# Mutations in a minibinder designed against a Cupriavidus DUF596 protein

The target was a DUF596 domain-containing protein from Cupriavidus, possibly represented here by a single domain. Its binding site spanned helices, loops and strands, and mixed acidic side chains with aromatic and aliphatic ones.

Target sequence: MFSKERAEEIAYLTEGMALDAVWMYVRQDYGKFEDSKNAFFWLLGRFLDSGVIKIGKRGNIIKGDSSDIVELFRRSFPLSEEELEEGTGLAIWFFSDSCPGGAVWIGENGEEEWT

Starting binder, a helical design of 94 residues: MSEFARKVARIVELAERAMEEIEEAFKAGRSREKVRRLRREVGREARKLYREFPFEEIIEFLRFLFREGELSERARFALVLFKDMLYRLERERR

Here is the predicted structure of the unmutated complex.
């Protein structure tokens, strides 16, 4: 999986963006869809554990520990890159109702930035 | 090129520069305050376009650029940033 430094770099570069931006960096680093998917789940778990992100939907923070939230994503994640992108080259699934929720970035002072 | 297309291209260029500066700030170990200010600037320009043109028209044009354009990696991430801001605005309106 990612080094500590690379994981921190991705968080820095994507702060304030939706999870599709995180996916874009993960996809860039990994060659196969399944490898990218597994790396994304690992990275999401790390972001949740460290508290830099929470997951929110329709104004509500999703409850649960990091592994429970990651499992929501794992169960719902598209089975193919084509389904994830619908031919656009953009991971639009992250904005669909099938996605468990979006990134809520947590600042140093506890401020929330909803995506 | 139409006025609409020029405005979209300008916002994408602004987002691309913001991403470049964010990358440089990370390497230099600088604080996130400049990064947040740059993102707010991109967001302000996206909001202006959103008020002027239908959301679906803007999104379809971005999809066209992403799919048919020969984009650098930074330009691809710039499109993602701009798209994310447009989706945020659309959700707020609903």
């Amino acid at each position: 999986m990612f080094s500590k430094e690379r994981a921190e770099e991705i968080a820095y570069l994507t702060e304030g963006m939706a999870l599709d931006a995180v996916w874009m960096y993960v996809r860039q680093d990994y060659g196969k869809f399944e490898d990218s998917k597994n790396a994304f789940f690992w990275l999401l778990g790390r972001f949740l554990d460290s508290g830099v992100i929470k997951i929110g939907k329709r104004g509500n923070i999703i409850k649960g520990d990091s592994s429970d939230i990651v499992e929501l994503f794992r169960r719902s994640f598209p089975l193919s890159e084509e389904e994830l992108e619908e031919g656009t080259g953009l991971a639009i699934w992250f904005f669909s109702d099938s996605c468990p929720g979006g990134a809520v970035w947590i600042g140093e002072n506890g401020e929330e930035e909803w995506t | 090129m139409s006025e609409f297309a020029r405005k979209v291209a300008r916002i994408v260029e602004l987002a691309e520069r913001a991403m470049e500066e964010i990358e440089e700030a990370f390497k230099a170990g600088r604080s996130r305050e400049k990064v947040r200010r740059l993102r707010r600037e991109v967001g302000r320009e996206a909001r202006k376009l959103y008020r002027e043109f239908p959301f679906e028209e803007i999104i379809e044009f971005l999809r066209f650029l992403f799919r048919e354009g020969e984009l650098s990696e930074r330009a691809r991430f710039a499109l993602v940033l701009f798209k994310d801001m447009l989706y945020r605005l659309e959700r707020e309106r609903r």

Every structure and statement about binding came from computation, not measurement. Each mutant was made from the baseline, the best binder up to that point, and compared with it.

## 1. E23V and L81Y

Predicted affinity fell with E23V and L81Y, and both were discarded. In the binder's first helix, Val23 only grazed target Leu13, against which glutamate had packed. In the fourth, Tyr81 met target Met17 as leucine had, while binder Phe77 gained contact with target Gln28. Neither mutation could be blamed individually.

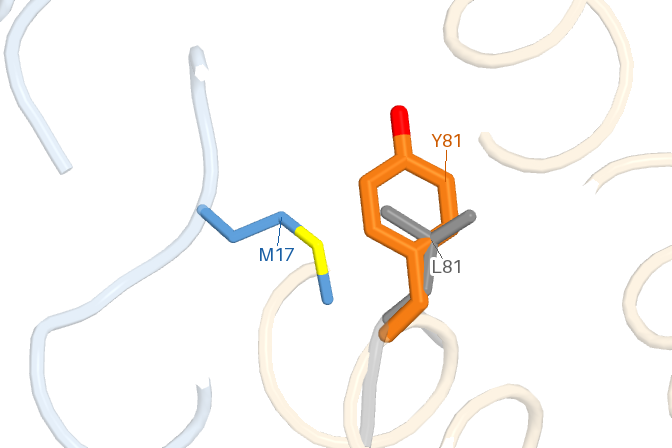
L81Y beside target Met17, with the old side chain gray, the new one orange and target residues blue. The close-ups each come from a single predicted structure, whose polar contacts are dashed; only those that persist from model to model count as bonds in the text.

## 2. F26E and Y87F

F26E with Y87F was computed to be strongly unfavorable, yielding no reliable pose, and was rejected. Binder Phe26 had rested on target Glu8, Glu9 and Tyr12, and binder Tyr87 on target Phe95. Replacing a ring with a carboxylate beside acidic residues plausibly cost packing and added repulsion, although F26E was not tested alone.

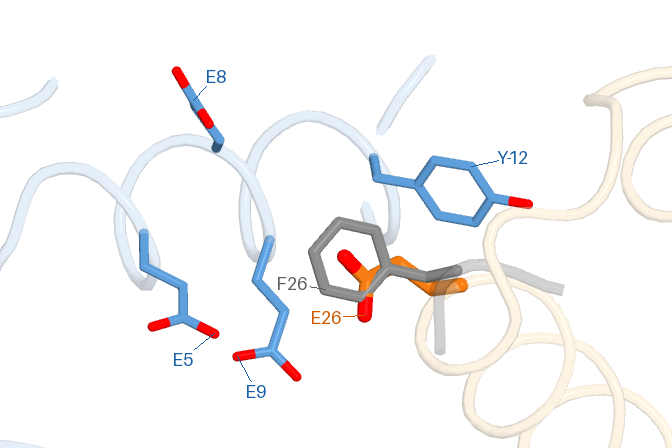
F26E with target Glu5, Glu8, Glu9 and Tyr12.

## 3. E73R

E73R left predicted affinity essentially unchanged. Arginine, in the fourth helix, packed against target Gln28, which glutamate had scarcely reached. The closer contact brought no evident benefit, and the baseline kept Glu73.

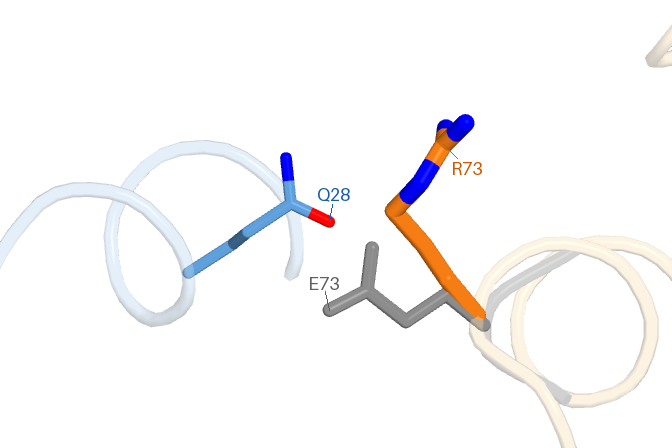
E73R beside target Gln28.

## 4. F26W

With F26W, predicted affinity rose, and the mutant became the baseline. Tryptophan lay against the same target residues as phenylalanine: Glu8, Glu9 and Tyr12. Its larger ring may have covered this helical surface more fully. Elsewhere, binder Arg88 lost its hydrogen bond to the backbone of target Trp114.

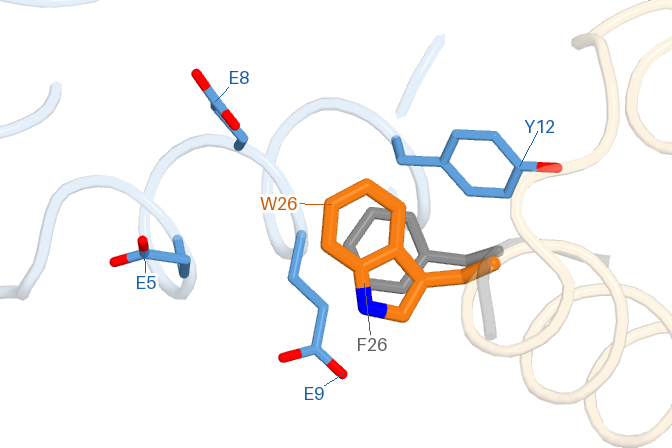
F26W with target Glu5, Glu8, Glu9 and Tyr12.

## 5. E23R, V35A and F66M

Together, E23R, V35A and F66M were computed to be favorable and were carried forward. Arg23 packed on target Leu13, which Glu23 hardly touched in this baseline. Ala35, in the second helix, retained contact with target Tyr12, and Met66, in the third, with target Gly89 and Leu90.

Binder Arg39 gained a hydrogen bond to the target's Tyr12 backbone and a salt bridge to its Glu15, while binder Arg32 stopped packing on that glutamate. A closer fit around Arg39 might explain the gain, but this mutant could not apportion the credit.

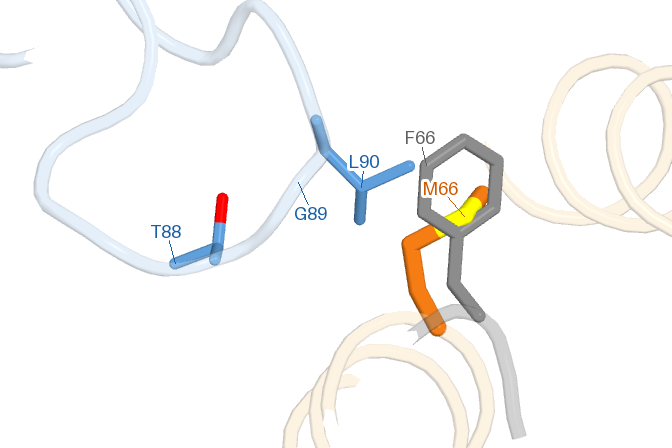
F66M with target Thr88, Gly89 and Leu90.

## 6. E73D

E73D was computed to be roughly neutral and was not kept. Binder Glu73 had by now packed against and hydrogen-bonded to target Gln28, whereas the shorter aspartate barely reached it. That bond therefore appeared to contribute little.

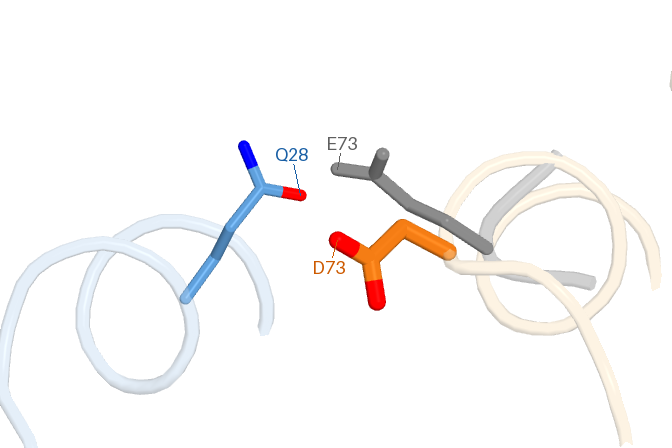
E73D beside target Gln28.

## 7. F77A

F77A raised predicted affinity and entered the baseline. Phenylalanine, in the fourth helix, had contacted target Met24, Tyr25 and Gln28. Alanine kept only Met24, which binder Arg76 now reached too. Removing the ring may have relieved crowding and let the helix settle against the target.

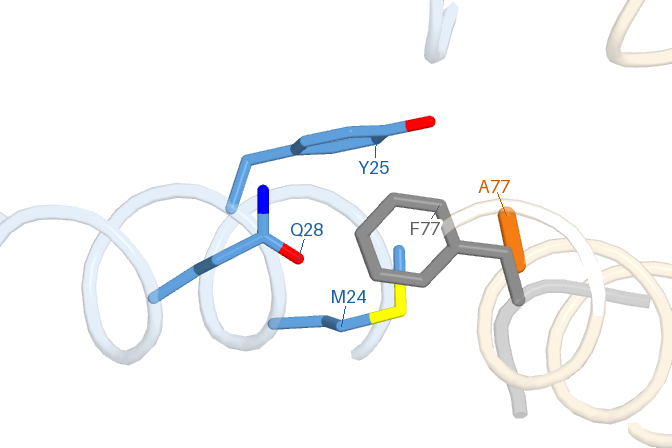
F77A with target Met24, Tyr25 and Gln28.

## 8. M19Y and E73H

Combining M19Y and E73H lowered predicted affinity, so neither was retained. Tyr19, in the first helix, packed on target Tyr25, which methionine had only brushed. His73 also met Tyr25 and preserved the hydrogen bond to target Gln28.

Other contacts shifted in both directions. Binder Arg76, for example, gained a bond to the target's Gly89 backbone, but binder Arg39 lost its salt bridge to target Glu15. Added bulk near Tyr25 may have displaced the binder.

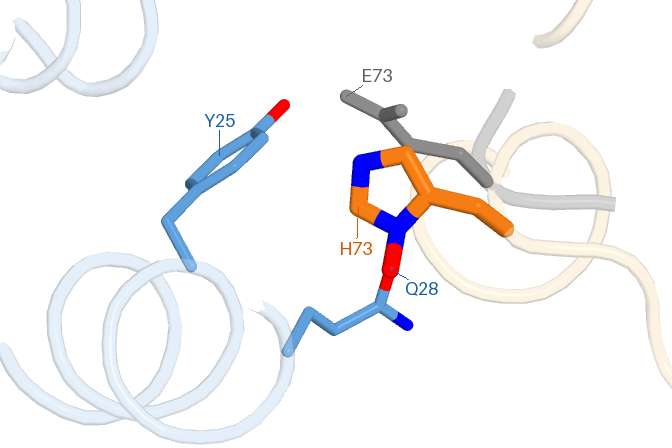
E73H with target Tyr25 and Gln28.

## 9. W26Y

Predicted affinity declined with W26Y, and tryptophan stayed. Tyrosine preserved the packing on target Glu8, Glu9 and Tyr12 and added a hydrogen bond to the backbone of target Glu5. As with phenylalanine, the result suggested that a broader ring suited this surface better, even when the smaller one offered an extra bond.

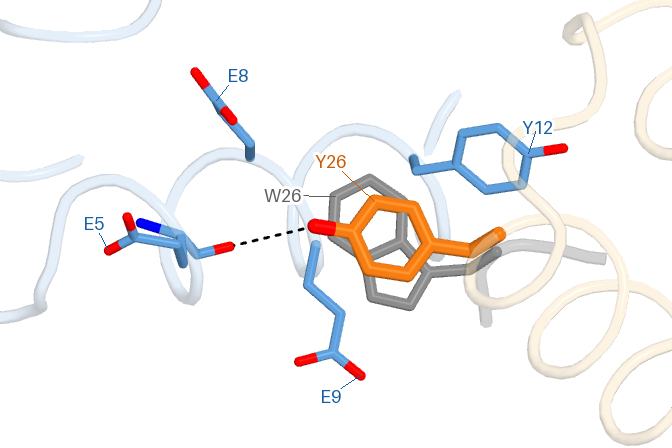
W26Y with target Glu5, Glu8, Glu9 and Tyr12.

## 10. Y87F and R88S

The pair Y87F and R88S was computed to be unfavorable and was dropped. Phe87, in the fourth helix, maintained contact with target Phe95 and added target Ile92. Ser88 made no stable contact, whereas arginine had bonded to the target's Gly16 backbone and formed a salt bridge with its Glu113. Losing those polar links was the likelier cause, though it was not isolated here.

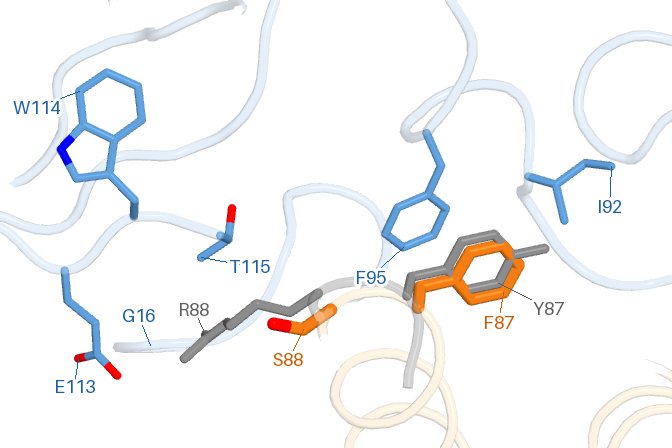
Y87F and R88S with target Gly16, Ile92, Phe95, Glu113, Trp114 and Thr115.

## 11. D84P

Predicted affinity fell sharply with D84P, which was rejected. Binder Asp84 had packed on target Ala18 and hydrogen-bonded to its backbone, despite lying near the like charge of target Asp20. Proline held no lasting contact and, lacking a backbone amide hydrogen, may have distorted the fourth helix. Distant interactions also disappeared, including binder Arg39's bond to the target's Tyr12 backbone.

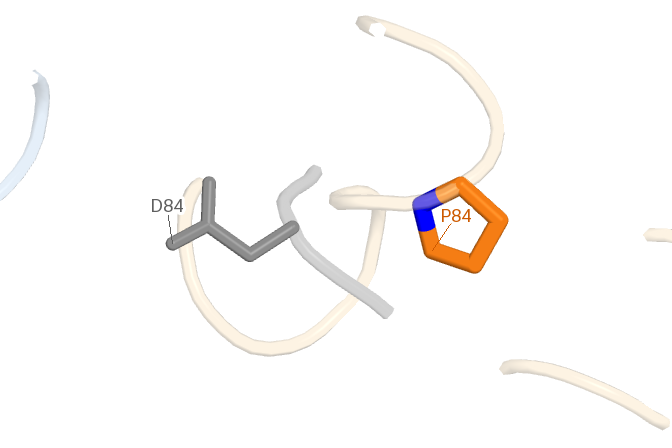
D84P, with the old binder laid onto the new pose and no target residue close enough to be drawn.

## 12. A35V

The reversion A35V was computed to be highly unfavorable, and alanine was retained. Both side chains packed on target Tyr12, but with valine, binder Arg39 lost its salt bridge to target Glu15. New contacts from binder Glu73 to target Tyr25 and binder Lys83 to target Phe95 did not compensate. Branched valine probably held the second helix too far out, suggesting that V35A had contributed to the gain in mutant 5.

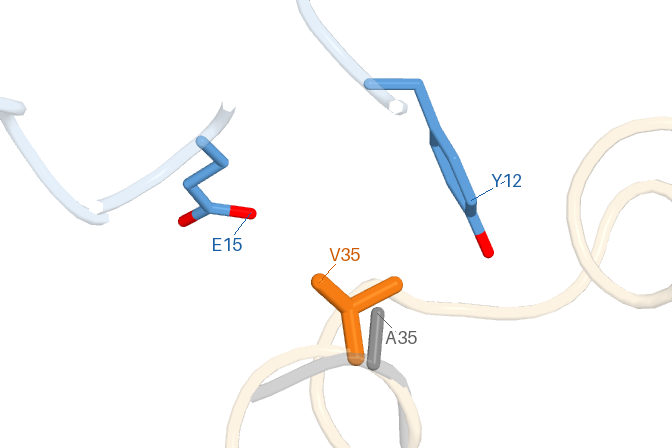
A35V with target Tyr12 and Glu15.

## 13. R39Y

R39Y caused a large fall in predicted affinity and left no dependable pose, so the baseline stood. From the second helix, arginine had hydrogen-bonded to the backbones of target Tyr12, Leu13 and Glu15, packed on Glu15 and Met17, and paired with the Glu15 carboxylate. Tyrosine, uncharged and poorer in hydrogen-bond donors, presumably could not sustain this network.

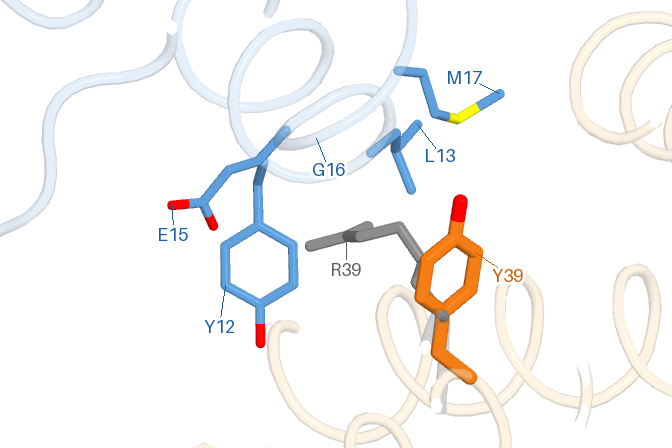
R39Y, with the mutant laid onto the earlier design's pose, beside target Tyr12, Leu13, Glu15, Gly16 and Met17.

## 14. W26Y and R63L

When W26Y was combined with R63L, predicted affinity fell, and both were set aside. Tyr26 again added a bond to the target's Glu5 backbone. Leu63, in the third helix, kept arginine's contact with target Thr88 and also reached target Leu90. Because W26Y alone had been unfavorable, the effect of R63L remained uncertain.

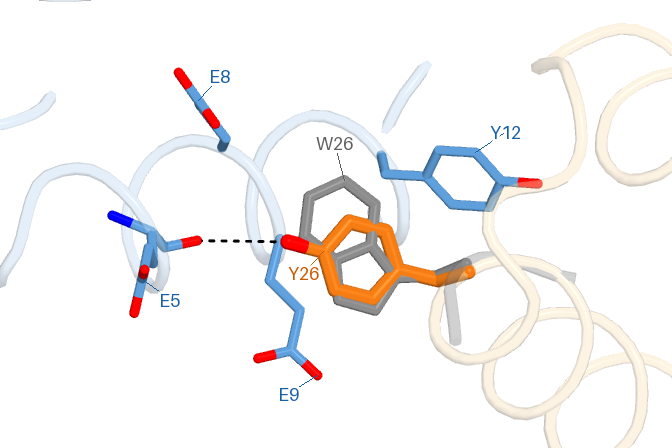
W26Y with target Glu5, Glu8, Glu9 and Tyr12.

## 15. A77M

A77M was computed to be unfavorable and was not adopted. Methionine reached beyond target Met24, alanine's partner, to target Tyr25. Even a flexible side chain thus seemed too large for this position.

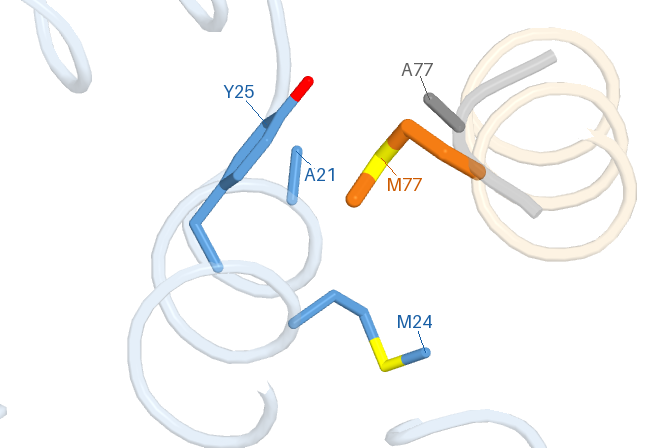
A77M with target Ala21, Met24 and Tyr25.

## 16. K83L and D84N

Predicted affinity rose with K83L and D84N, and both joined the baseline. In the fourth helix, Leu83 gave up lysine's salt bridge to target Asp20 but still packed on target Leu90. Asn84 kept the bond to the target's Ala18 backbone, packed on its Met17 in place of Ala18, and hydrogen-bonded to Asp20. Exchanging charge repulsion for a hydrogen bond offered a plausible explanation, although neither mutation was tested alone.

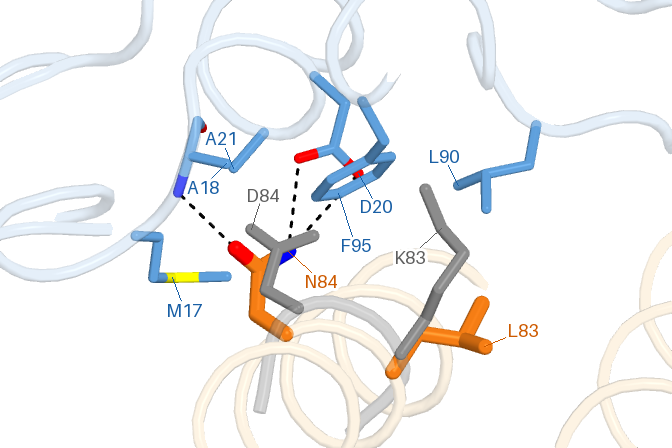
K83L and D84N with target Met17, Ala18, Asp20, Ala21, Leu90 and Phe95.

## 17. L83Q

L83Q made little difference to predicted affinity, and leucine remained. Glutamine packed on target Leu90 just as leucine had, implying that this contact did not require a fully hydrophobic side chain.

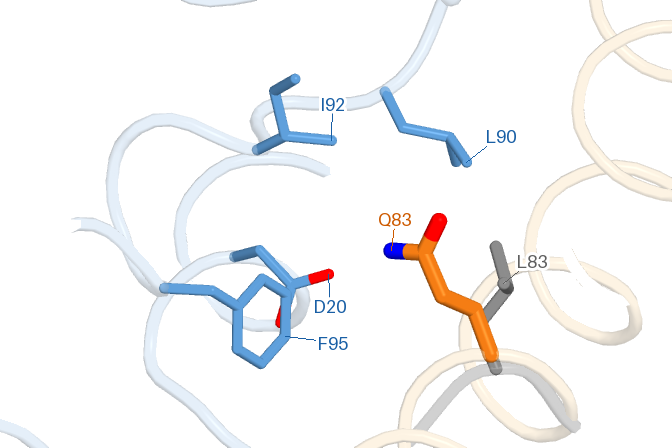
L83Q with target Asp20, Leu90, Ile92 and Phe95.

## 18. A77F

Restoring phenylalanine through A77F lowered predicted affinity, so Ala77 was kept. The ring regained target Tyr25 and Gln28, but binder Arg76 lost contact with target Met24, and binder Arg67 with target Thr88. This was consistent with a bulky residue propping the surfaces apart.

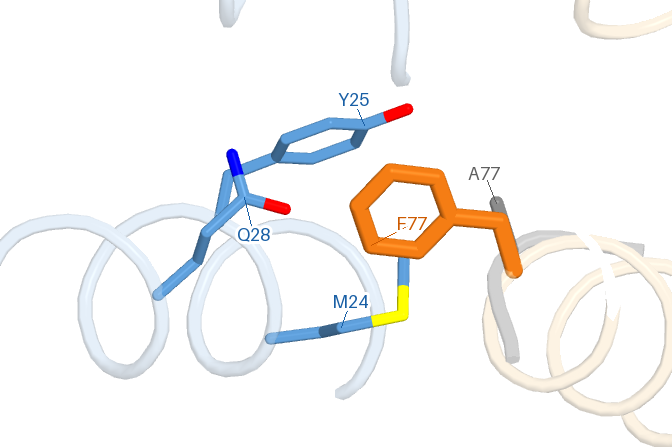
A77F with target Met24, Tyr25 and Gln28.

## 19. R88Y

R88Y was computed to be unfavorable and was discarded. Tyrosine only skimmed target Trp114 and Thr115, forfeiting arginine's bond to the target's Gly16 backbone and its salt bridge to Glu113. Together with the serine in mutant 10, this pointed to a preference for a long, positively charged donor.

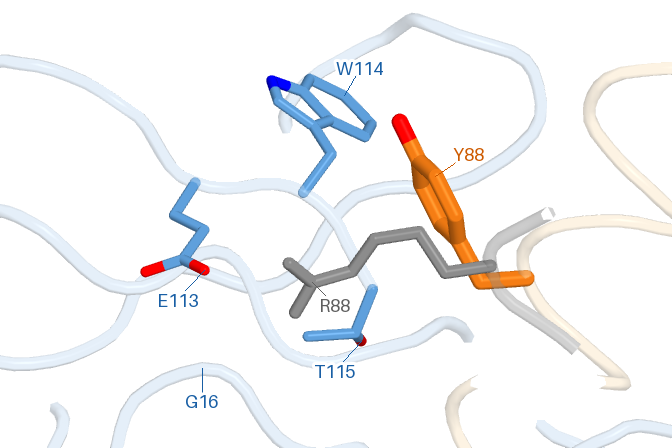
R88Y with target Gly16, Glu113, Trp114 and Thr115.

## Final design and the target's preferences

The best design was mutant 16, which carried E23R, F26W, V35A, F66M, F77A, K83L and D84N. Its interface was modelled with confidence, and its predicted affinity was far above that of the starting binder.

Final sequence: MSEFARKVARIVELAERAMEEIREAWKAGRSREKARRLRREVGREARKLYREFPFEEIIEFLRFLMREGELSERARAALVLFLNMLYRLERERR

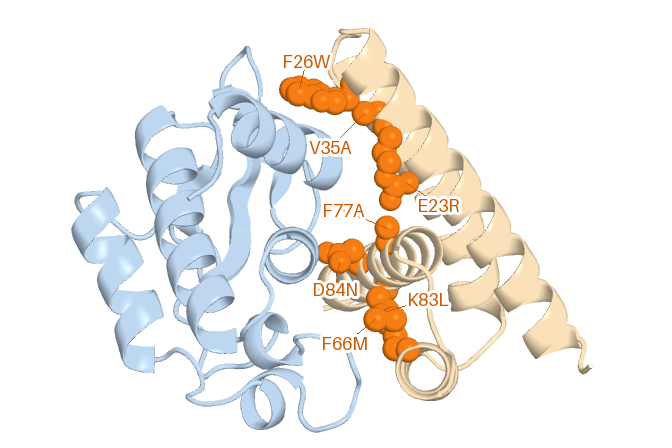
The final complex, with the target pale blue, the binder pale orange and side chains that differ from the start shown as orange spheres.

Around target Tyr12 and Glu15, the predictions favored a broad tryptophan ring at binder position 26, a small alanine at 35, and arginine at 39 to engage both backbone and carboxylate. Along the fourth helix, they favored alanine at 77 against target Met24 and arginine at 88 toward target Glu113. Asparagine at 84, introduced together with Leu83, appeared to suit target Asp20. Binder position 73 tolerated either charge, and position 83 accepted leucine or glutamine.

The predictions argued against bulk at binder positions 35 and 77, proline at 84, replacement of Arg39 or Arg88 and, less certainly, an acidic residue at 26. Extra contacts alone were a poor guide: the favored side chains seemed to be those that allowed close approach while preserving the polar links to the target.